# Fitting a nanobody to polyhydroxyalkanoic acid synthase

The surface of Comamonas polyhydroxyalkanoic acid synthase covered by this nanobody was largely helical, bordered by loops, and mixed hydrophobic side chains with polar and charged ones. All complexes here were modelled and all binding outcomes predicted from them; nothing was measured.

Target sequence: MSQILIERQHALGLPVVRQHAQTWASKASDKFGVQCRYEAGDQQDVLHFEGNGIEGQLHVTETQLRLQAQLGFLAAMFQDQIEAKLNAQFDEMLQAA

Starting nanobody: QVQLVESGGGLVQAGGSLRLSCAASGFTFSTNSMWWYRQAPGKEREWVAAISSDGGSTWYADSVKGRFTISRDNAKNTVYLQMNSLKPEDTAVYYCNVVLRTSTGRYVDYWGQGTQVTVSA

A model of the two together, with the target as the first chain:
């Protein structure tokens, strides 16, 4: 089973990190060829994504980002590079801009 | 220093073919996967294809599957994209890409300057 799990702590607060996550969803849709659906909640937002043999969720809270992705057979052969690209994007997302 | 140089773009009629090349230097090509992306006017850069370091595994975006073929020649440090059955929606600047691990353990994407592909109706 090929799975990516990335967890990040942040001090941005939910209103700010929500804006960043929605921006990331638009970019991830193009960069990974996935369809995204964003669900805002009271204490947690969930971004769902799927396409090109990738599916998963990004959970967005007051203090944490948590990504879980399952990779299909072909995508799994590139797991290290997919994870590296995701980590670089999360580094960029959590930097003050 | 890492360099990626794309070539082979041009103007082609719909239904035609082009072969893109990307010459790589400044890193160990044979141990790294290579990637193609494209960016159409007014759109974000999107993934097209990937190839494993030994060339044994390939992975394609749904929009190009069956029409494009990625390949590599590790003796020449070059990755290729054969594009067949081209459509006007394939019009874009095409970029090759590698992600490398730095000495600090961080990963960095490197991009070429791109080559323009224009597909006329």
């Amino acid at each position: 089973m090929s799975q990516i799990l990335i967890e990040r702590q942040h001090a941005l607060g939910l209103p700010v990190v929500r804006q960043h996550a929605q921006t990331w969803a638009s970019k991830a849709s193009d960069k990974f060829g996935v369809q995204c659906r964003y669900e805002a909640g009271d204490q947690q937002d969930v971004l769902h994504f799927e396409g090109n043999g990738i599916e998963g969720q990004l959970h967005v809270t007051e203090t944490q980002l948590r990504l879980q992705a399952q990779l299909g057979f072909l995508a799994a052969m590139f797991q290290d590079q997919i994870e590296a690209k995701l980590n670089a994007q999360f580094d960029e997302m959590l930097q003050a801009a | 220093q890492v360099q990626l140089v794309e070539s082979g773009g041009g103007l082609v009629q719909a239904g035609g073919s082009l072969r893109l090349s990307c010459a790589a230097s400044g890193f160990t090509f044979s141990t790294n996967s290579m990637w193609w992306y494209r960016q159409a006017p007014g759109k974000e850069r999107e993934w097209v294809a990937a190839i494993s370091s030994d060339g044994g595994s390939t992975w394609y975006a749904d929009s190009v599957k069956g029409r494009f073929t990625i390949s590599r020649d590790n003796a020449k440090n070059t990755v290729y994209l054969q594009m067949n059955s081209l459509k006007p929606e394939d019009t874009a600047v095409y970029y090759c890409n590698v992600v490398l691990r730095t000495s600090t353990g961080r990963y960095v994407d490197y991009w070429g300057q791109g080559t323009q592909v224009t597909v006329s109706a």

Numbering runs sequentially along each chain, without an antibody scheme. At the start, the binder's S33 and W35 in CDR1 and A50, S57 and W59 in CDR2 surrounded target F78. In CDR3, V99 and Y107 lay against target A84, while N97 and D109 made polar contacts with target K85. Each step mutated the running best, initially this starting nanobody, and was compared with it.

## Step 1: W35I, S52D, T58S

W35I, S52D and T58S together came out far behind in the prediction, with no reliable placement on the target. Binder W35 had covered target F78, Q81 and K85, whereas S52 and T58 only grazed the surface. Losing a broad ring or bringing a charge near the phenylalanine could have been responsible.

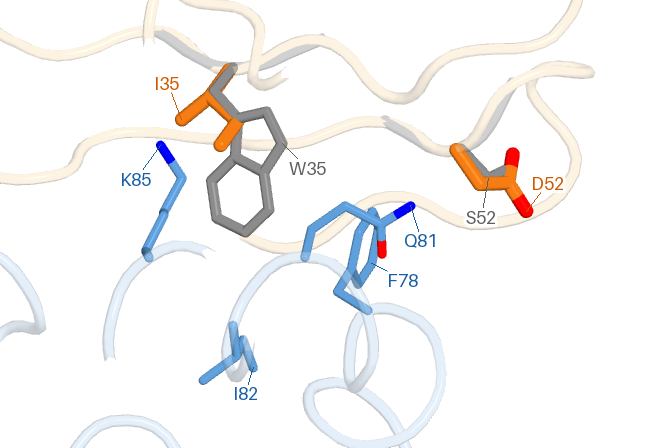
W35I and S52D laid onto the earlier pose near target F78, Q81 and K85, with old side chains gray, new ones orange and target residues blue. Each close-up shows one of several predicted models, with close polar atoms joined by dashes; only those that persist from model to model count as bonds in the text.

## Step 2: I51P, S57N, R106N

Predicted affinity decreased with I51P, S57N and R106N. Binder N57 still lay against target M77 and F78, N106 settled against target D91, and W35 reached target F32. However, binder D109 lost its salt bridge to target K85, which may have outweighed the added packing.

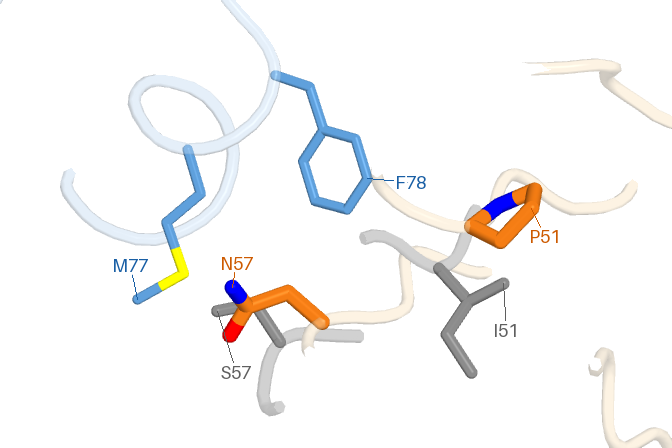
S57N and I51P with target M77 and F78.

## Step 3: S33N, T58R, R106K

The calculation disfavored S33N, T58R and R106K. Binder N33 kept the serine's partners, target F78 and Q81, while positions 58 and 106 lost only glancing contacts and framework E44 gained one with target K27. These small shifts did not clearly explain the result.

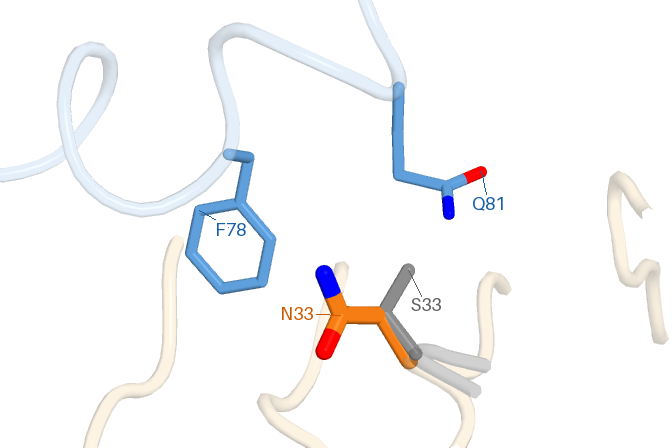
S33N beside target F78 and Q81.

## Step 4: V108T, D109V

V108T and D109V, both in CDR3, had a strongly negative predicted effect and left the binding mode uncertain. Binder V108 had no lasting target contact, but D109 had paired with target K85. Removing that lysine's countercharge seemed the likelier cause.

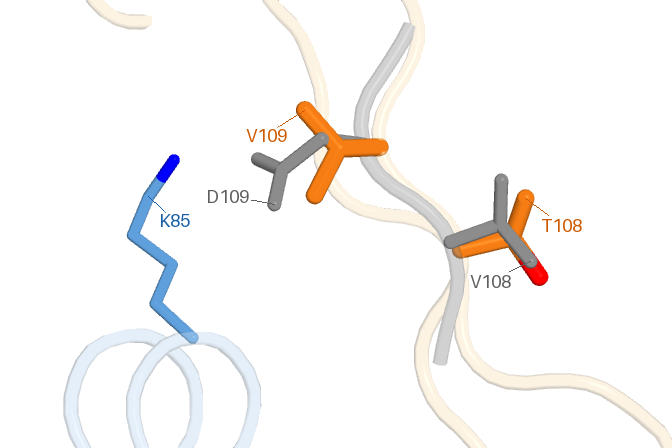
D109V and V108T laid onto the earlier pose near target K85.

## Step 5: S52A, R106M, Y107S

S52A, R106M and Y107S were expected to hurt. Binder A52 sat more closely against target F78, M106 remained marginal at target D91, and S107 still touched target A84. The contacts offered no clear cause, although serine buries less surface than tyrosine and methionine cannot complement an acidic neighbor.

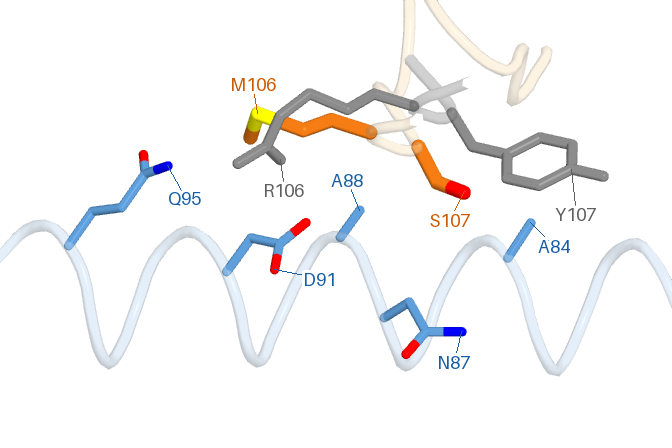
Y107S and R106M with target A84, N87, A88 and D91.

## Step 6: V99I

Predicted affinity increased with V99I, and this variant became the running best. The CDR3 valine had rested on target A84 and K85; isoleucine kept both and also reached Q81. Its extra carbon probably filled space along the helix while preserving a branched, hydrophobic shape.

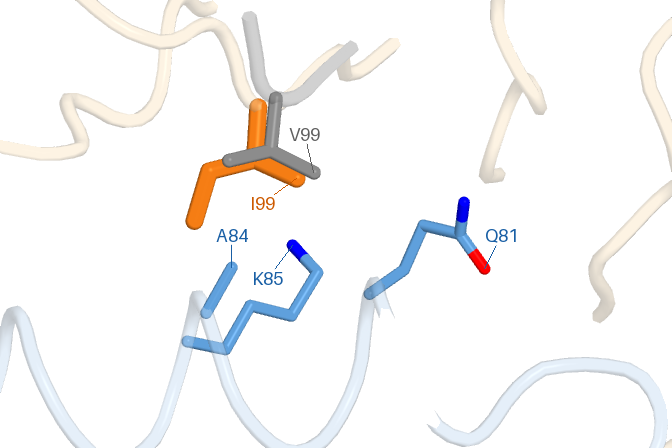
V99I against target Q81, A84 and K85.

## Step 7: W35Y, S52Y, T58L

W35Y, S52Y and T58L were heavily disfavored by the calculation, and no dependable complex emerged. Binder W35 and S52 had both pressed against target F78, with T58 at its fringe. A tyrosine replacing the small serine may have crowded that ring, though the mutations were not tested separately.

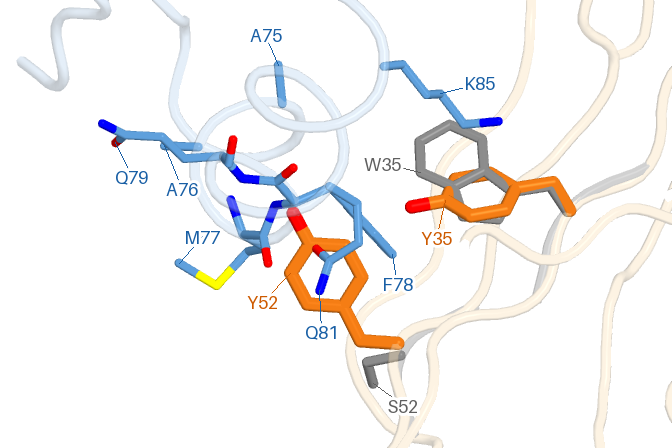
W35Y and S52Y laid onto the earlier pose near target M77, F78, Q81 and K85.

## Step 8: S33T, W35F, A50I

S33T, W35F and A50I came out ahead in the prediction, and all three were carried forward. Binder F35 gave up target F78, kept Q81 and K85, and picked up F32, while binder T33 and I50 stayed on F78. Binder W47 and W59 also gained target F32, although W59 lost its hydrogen bond to the backbone of target N52 and I99 slipped off target Q81. A smaller ring at 35 and more bulk at 50 may together have fitted the two target phenylalanines better.

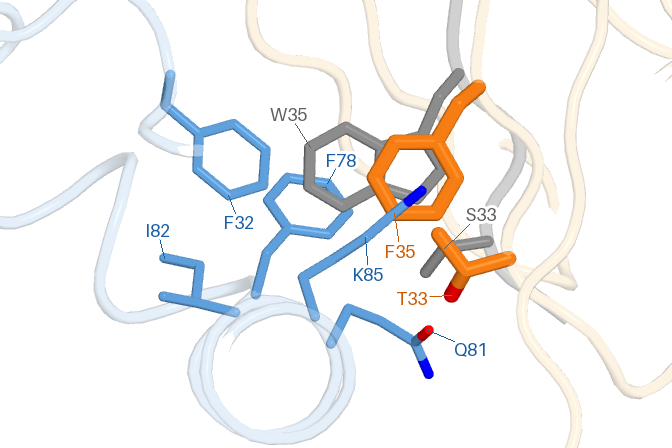
W35F and S33T with target F32, F78, Q81 and K85.

## Step 9: T33L, F35W, W59Y

With T33L, F35W and W59Y, predicted affinity decreased sharply. Binder L33 kept the same partners, but W35 lost target F32, and Y59 no longer packed against target F32, N52, I54 or I82. New hydrogen bonds, including binder W35 to target Q81 and Y59 to the backbone of target N52, apparently could not repay the lost hydrophobic burial.

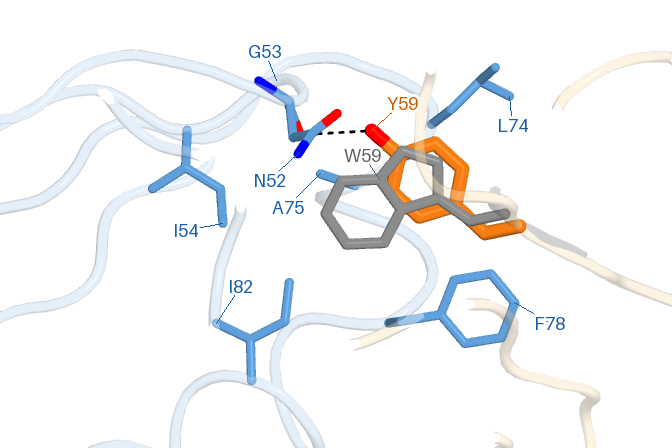
W59Y with target N52, I54, L74, F78 and I82.

## Step 10: F35Q, S52N, R106P

F35Q, S52N and R106P were expected to hurt badly, and the binder could not be placed with confidence. In the running best, F35 touched target F32, Q81 and K85, S52 touched target F78, and R106 by now formed a salt bridge with target D91. Giving up both an aromatic ring and a charge pair plausibly cost too much.

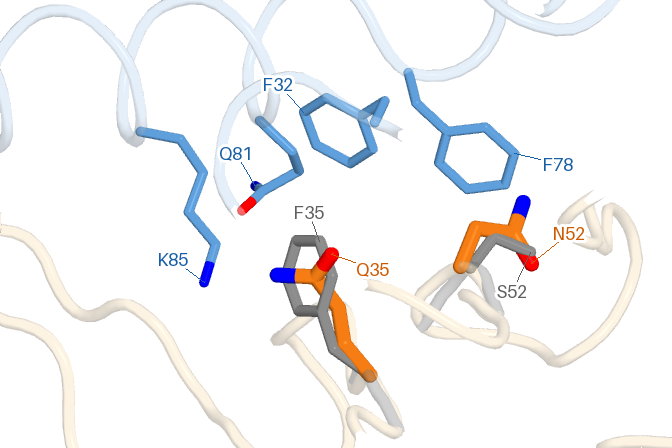
F35Q and S52N laid onto the earlier pose near target F32, F78, Q81 and K85.

## Step 11: S57I

The predicted effect of S57I was negative. Isoleucine met target M77 and F78 just as serine had, but binder F35 and W59 lost target F32, and W59 also lost target I54. Extra bulk in CDR2 may have nudged the binder away from those residues: a hydrophobic neighborhood does not always have room for a larger side chain.

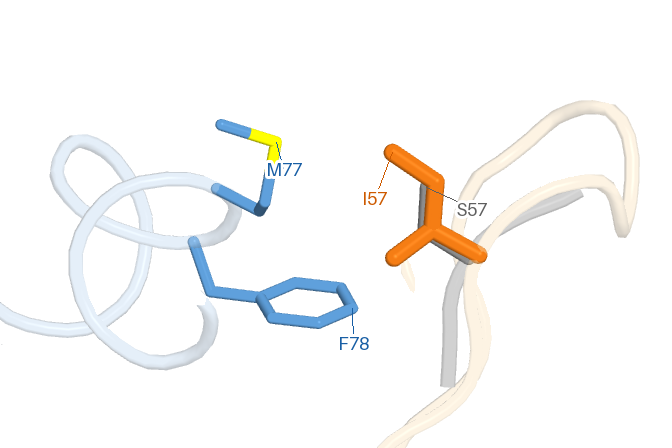
S57I beside target M77 and F78.

## Step 12: T33S, T58A

The calculation favored T33S with T58A, making this the running best. The restored binder S33 kept target Q81 but released F78, and A58 only brushed target L74 and F78, as threonine had. The gains lay in the framework, where R45 formed a salt bridge with target D30 and W47 made a backbone-to-backbone hydrogen bond with target S29. Trimming the two side chains perhaps let the framework settle closer.

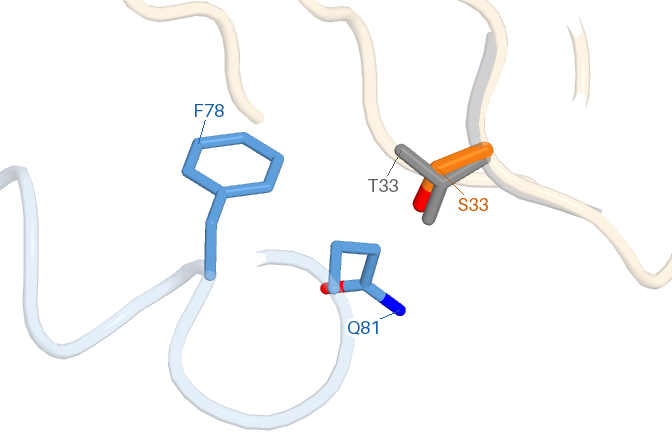
T33S beside target F78 and Q81.

## Step 13: S57A, Y107R

S57A and Y107R fell far behind in the prediction, without a trustworthy pose. Binder S57 had touched target F78, and Y107 had covered target A84. Exchanging that ring for a positive charge near target K85 may have been the more disruptive change.

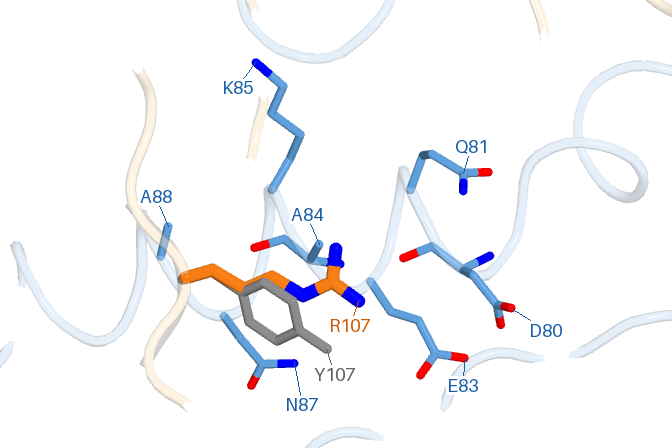
Y107R laid onto the earlier pose near target Q81, A84, K85 and A88.

## Step 14: I50L, I99T

I50L and I99T brought a large decrease in predicted affinity. Binder L50 retained target F78 and Q81, while T99 retained target A84 and K85 and added a hydrogen bond to the lysine. Binder Y107 gained target N87 and A88, but R106 lost its salt bridge to target D91. That loss, a less hydrophobic position 99 or leucine's different branching could each have contributed.

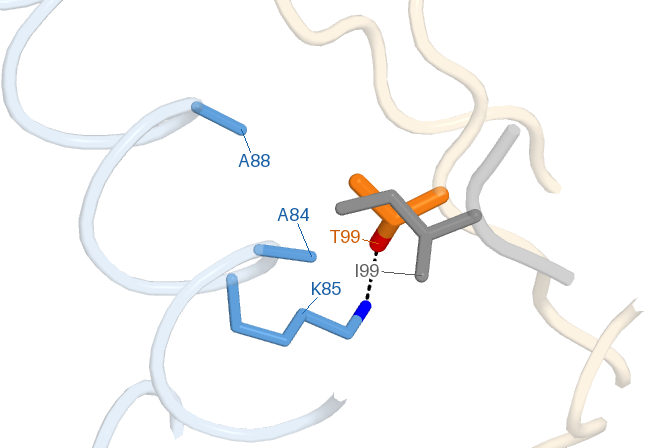
I99T with target A84, K85 and A88.

## Step 15: A58V

A58V was essentially neutral in the prediction, so the running best kept alanine. Both side chains only skimmed target L74 and F78, suggesting that this CDR2 position contributed little directly.

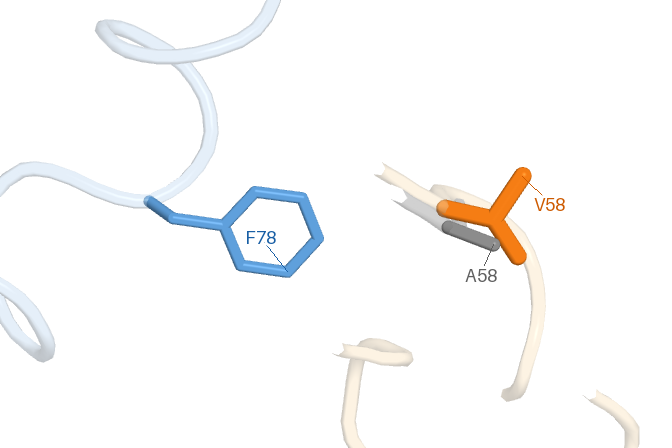
A58V near target F78.

## Step 16: W59V

On its own, W59V had a strongly negative predicted effect. The tryptophan had spanned target F32, N52, I54, L74, A75, F78 and I82; valine reached only L74 and F78. Binder F35 also lost target F32, and the framework traded its salt bridge to target D30 and hydrogen bond to target S29 for simple packing on target D30 and N52. The large ring appeared to hold the wider interface in position.

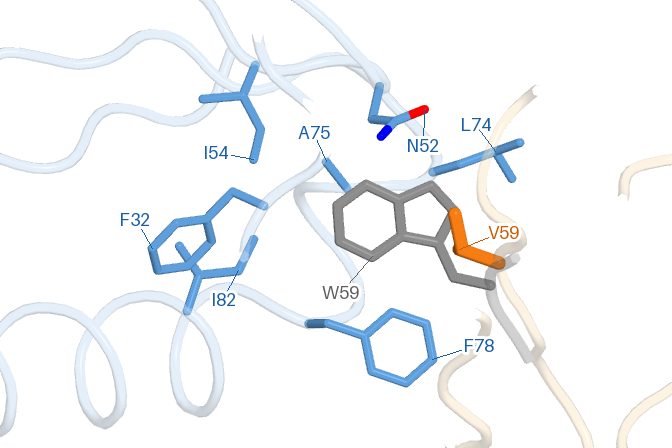
W59V with target F32, I54, L74, F78 and I82.

## Step 17: N97D, D109Y

N97D and D109Y were strongly disfavored by the calculation. The salt bridge to target K85 passed from binder position 109 to D97, where asparagine had offered a hydrogen bond, and Y109 lay against target A88 instead. Binder R45 also lost its pairing with target D30. Simply keeping an acid near the lysine seemed insufficient.

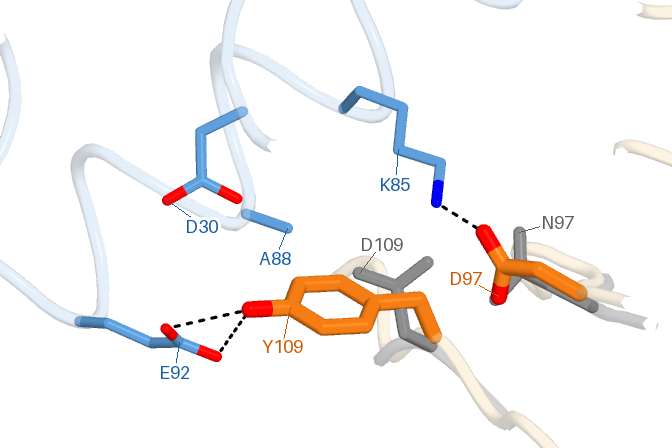
D109Y and N97D with target D30, K85, A88 and E92.

## Step 18: N32Y, S33I, A58T

N32Y, S33I and A58T came out far behind in the prediction and gave no convincing complex. Binder N32 had made no stable target contact and A58 was peripheral, but S33 had sat against target Q81. Crowding there, or a reshaped CDR1, was a possible cause.

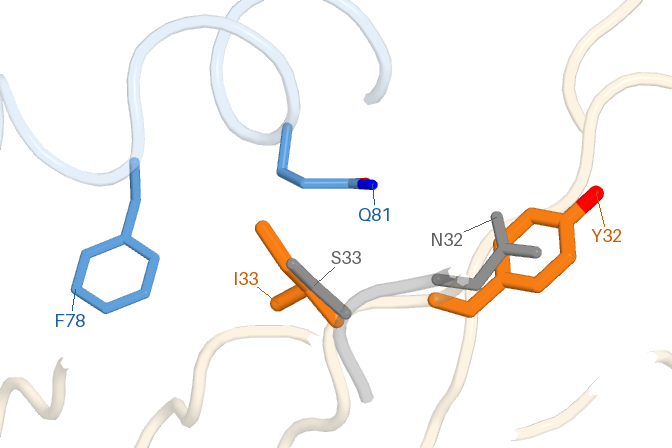
S33I and N32Y with target F78 and Q81.

## Step 19: F35W, I99P, T102D

F35W, I99P and T102D were expected to hurt severely, and the pose was again unresolved. Binder F35 and I99 had both lain against target K85, also reaching target F32 and A84 respectively, while T102 had no steady partner. Proline may have distorted CDR3, and tryptophan may have disturbed the aromatic packing.

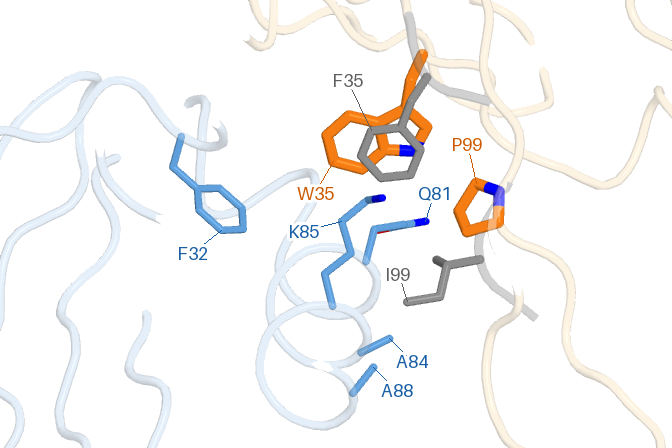
F35W and I99P with target F32, Q81, A84 and K85.

## The final design and what this target wants

The best design overall came from step 12 and stood far ahead of the start in the prediction. It carried W35F, A50I, T58A and V99I, with position 33 back at serine, and its interface was modelled with confidence.

Final nanobody: QVQLVESGGGLVQAGGSLRLSCAASGFTFSTNSMFWYRQAPGKEREWVAIISSDGGSAWYADSVKGRFTISRDNAKNTVYLQMNSLKPEDTAVYYCNVILRTSTGRYVDYWGQGTQVTVSA

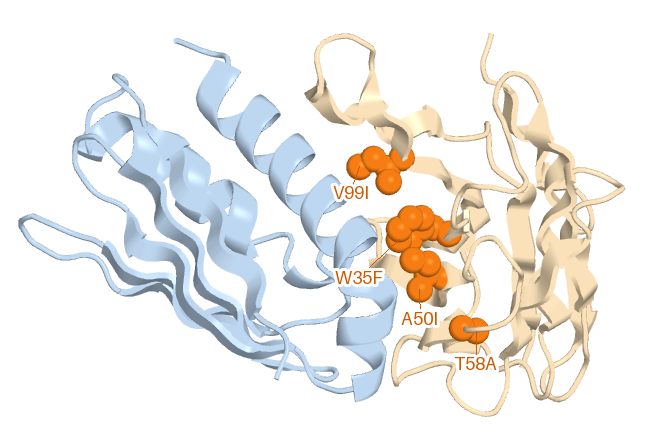
The whole final complex, with the target pale blue, the binder pale orange and side chains that differ from the start as orange spheres.

The predictions favored a closely fitted hydrophobic cover for target F78 and F32. Binder W59 was its best-supported element, since replacing it with valine was by itself very costly. Phenylalanine at 35 and isoleucine at 50 completed the cover, although they arrived together and neither could be credited alone. Around them, the favored designs kept small side chains at binder positions 33, 52, 57 and 58.

Along the helix bearing target A84 and K85, the calculation preferred isoleucine at binder position 99, with Y107 retained nearby. Target K85 received hydrogen bonds from binder Y37 and N97 and a salt bridge from D109. Binder R45 and R106 paired with target D30 and D91 respectively, and the framework hydrogen-bonded to target S29.

The predictions argued against shrinking binder W59 or enlarging S57. On the less direct evidence of combined mutations, they also disfavored bulk at 33 or 52, a nonaromatic residue at 35, threonine or proline at 99, and the removal of Y107 or D109. New hydrogen bonds did not rescue variants that gave up hydrophobic packing or an established charge pair.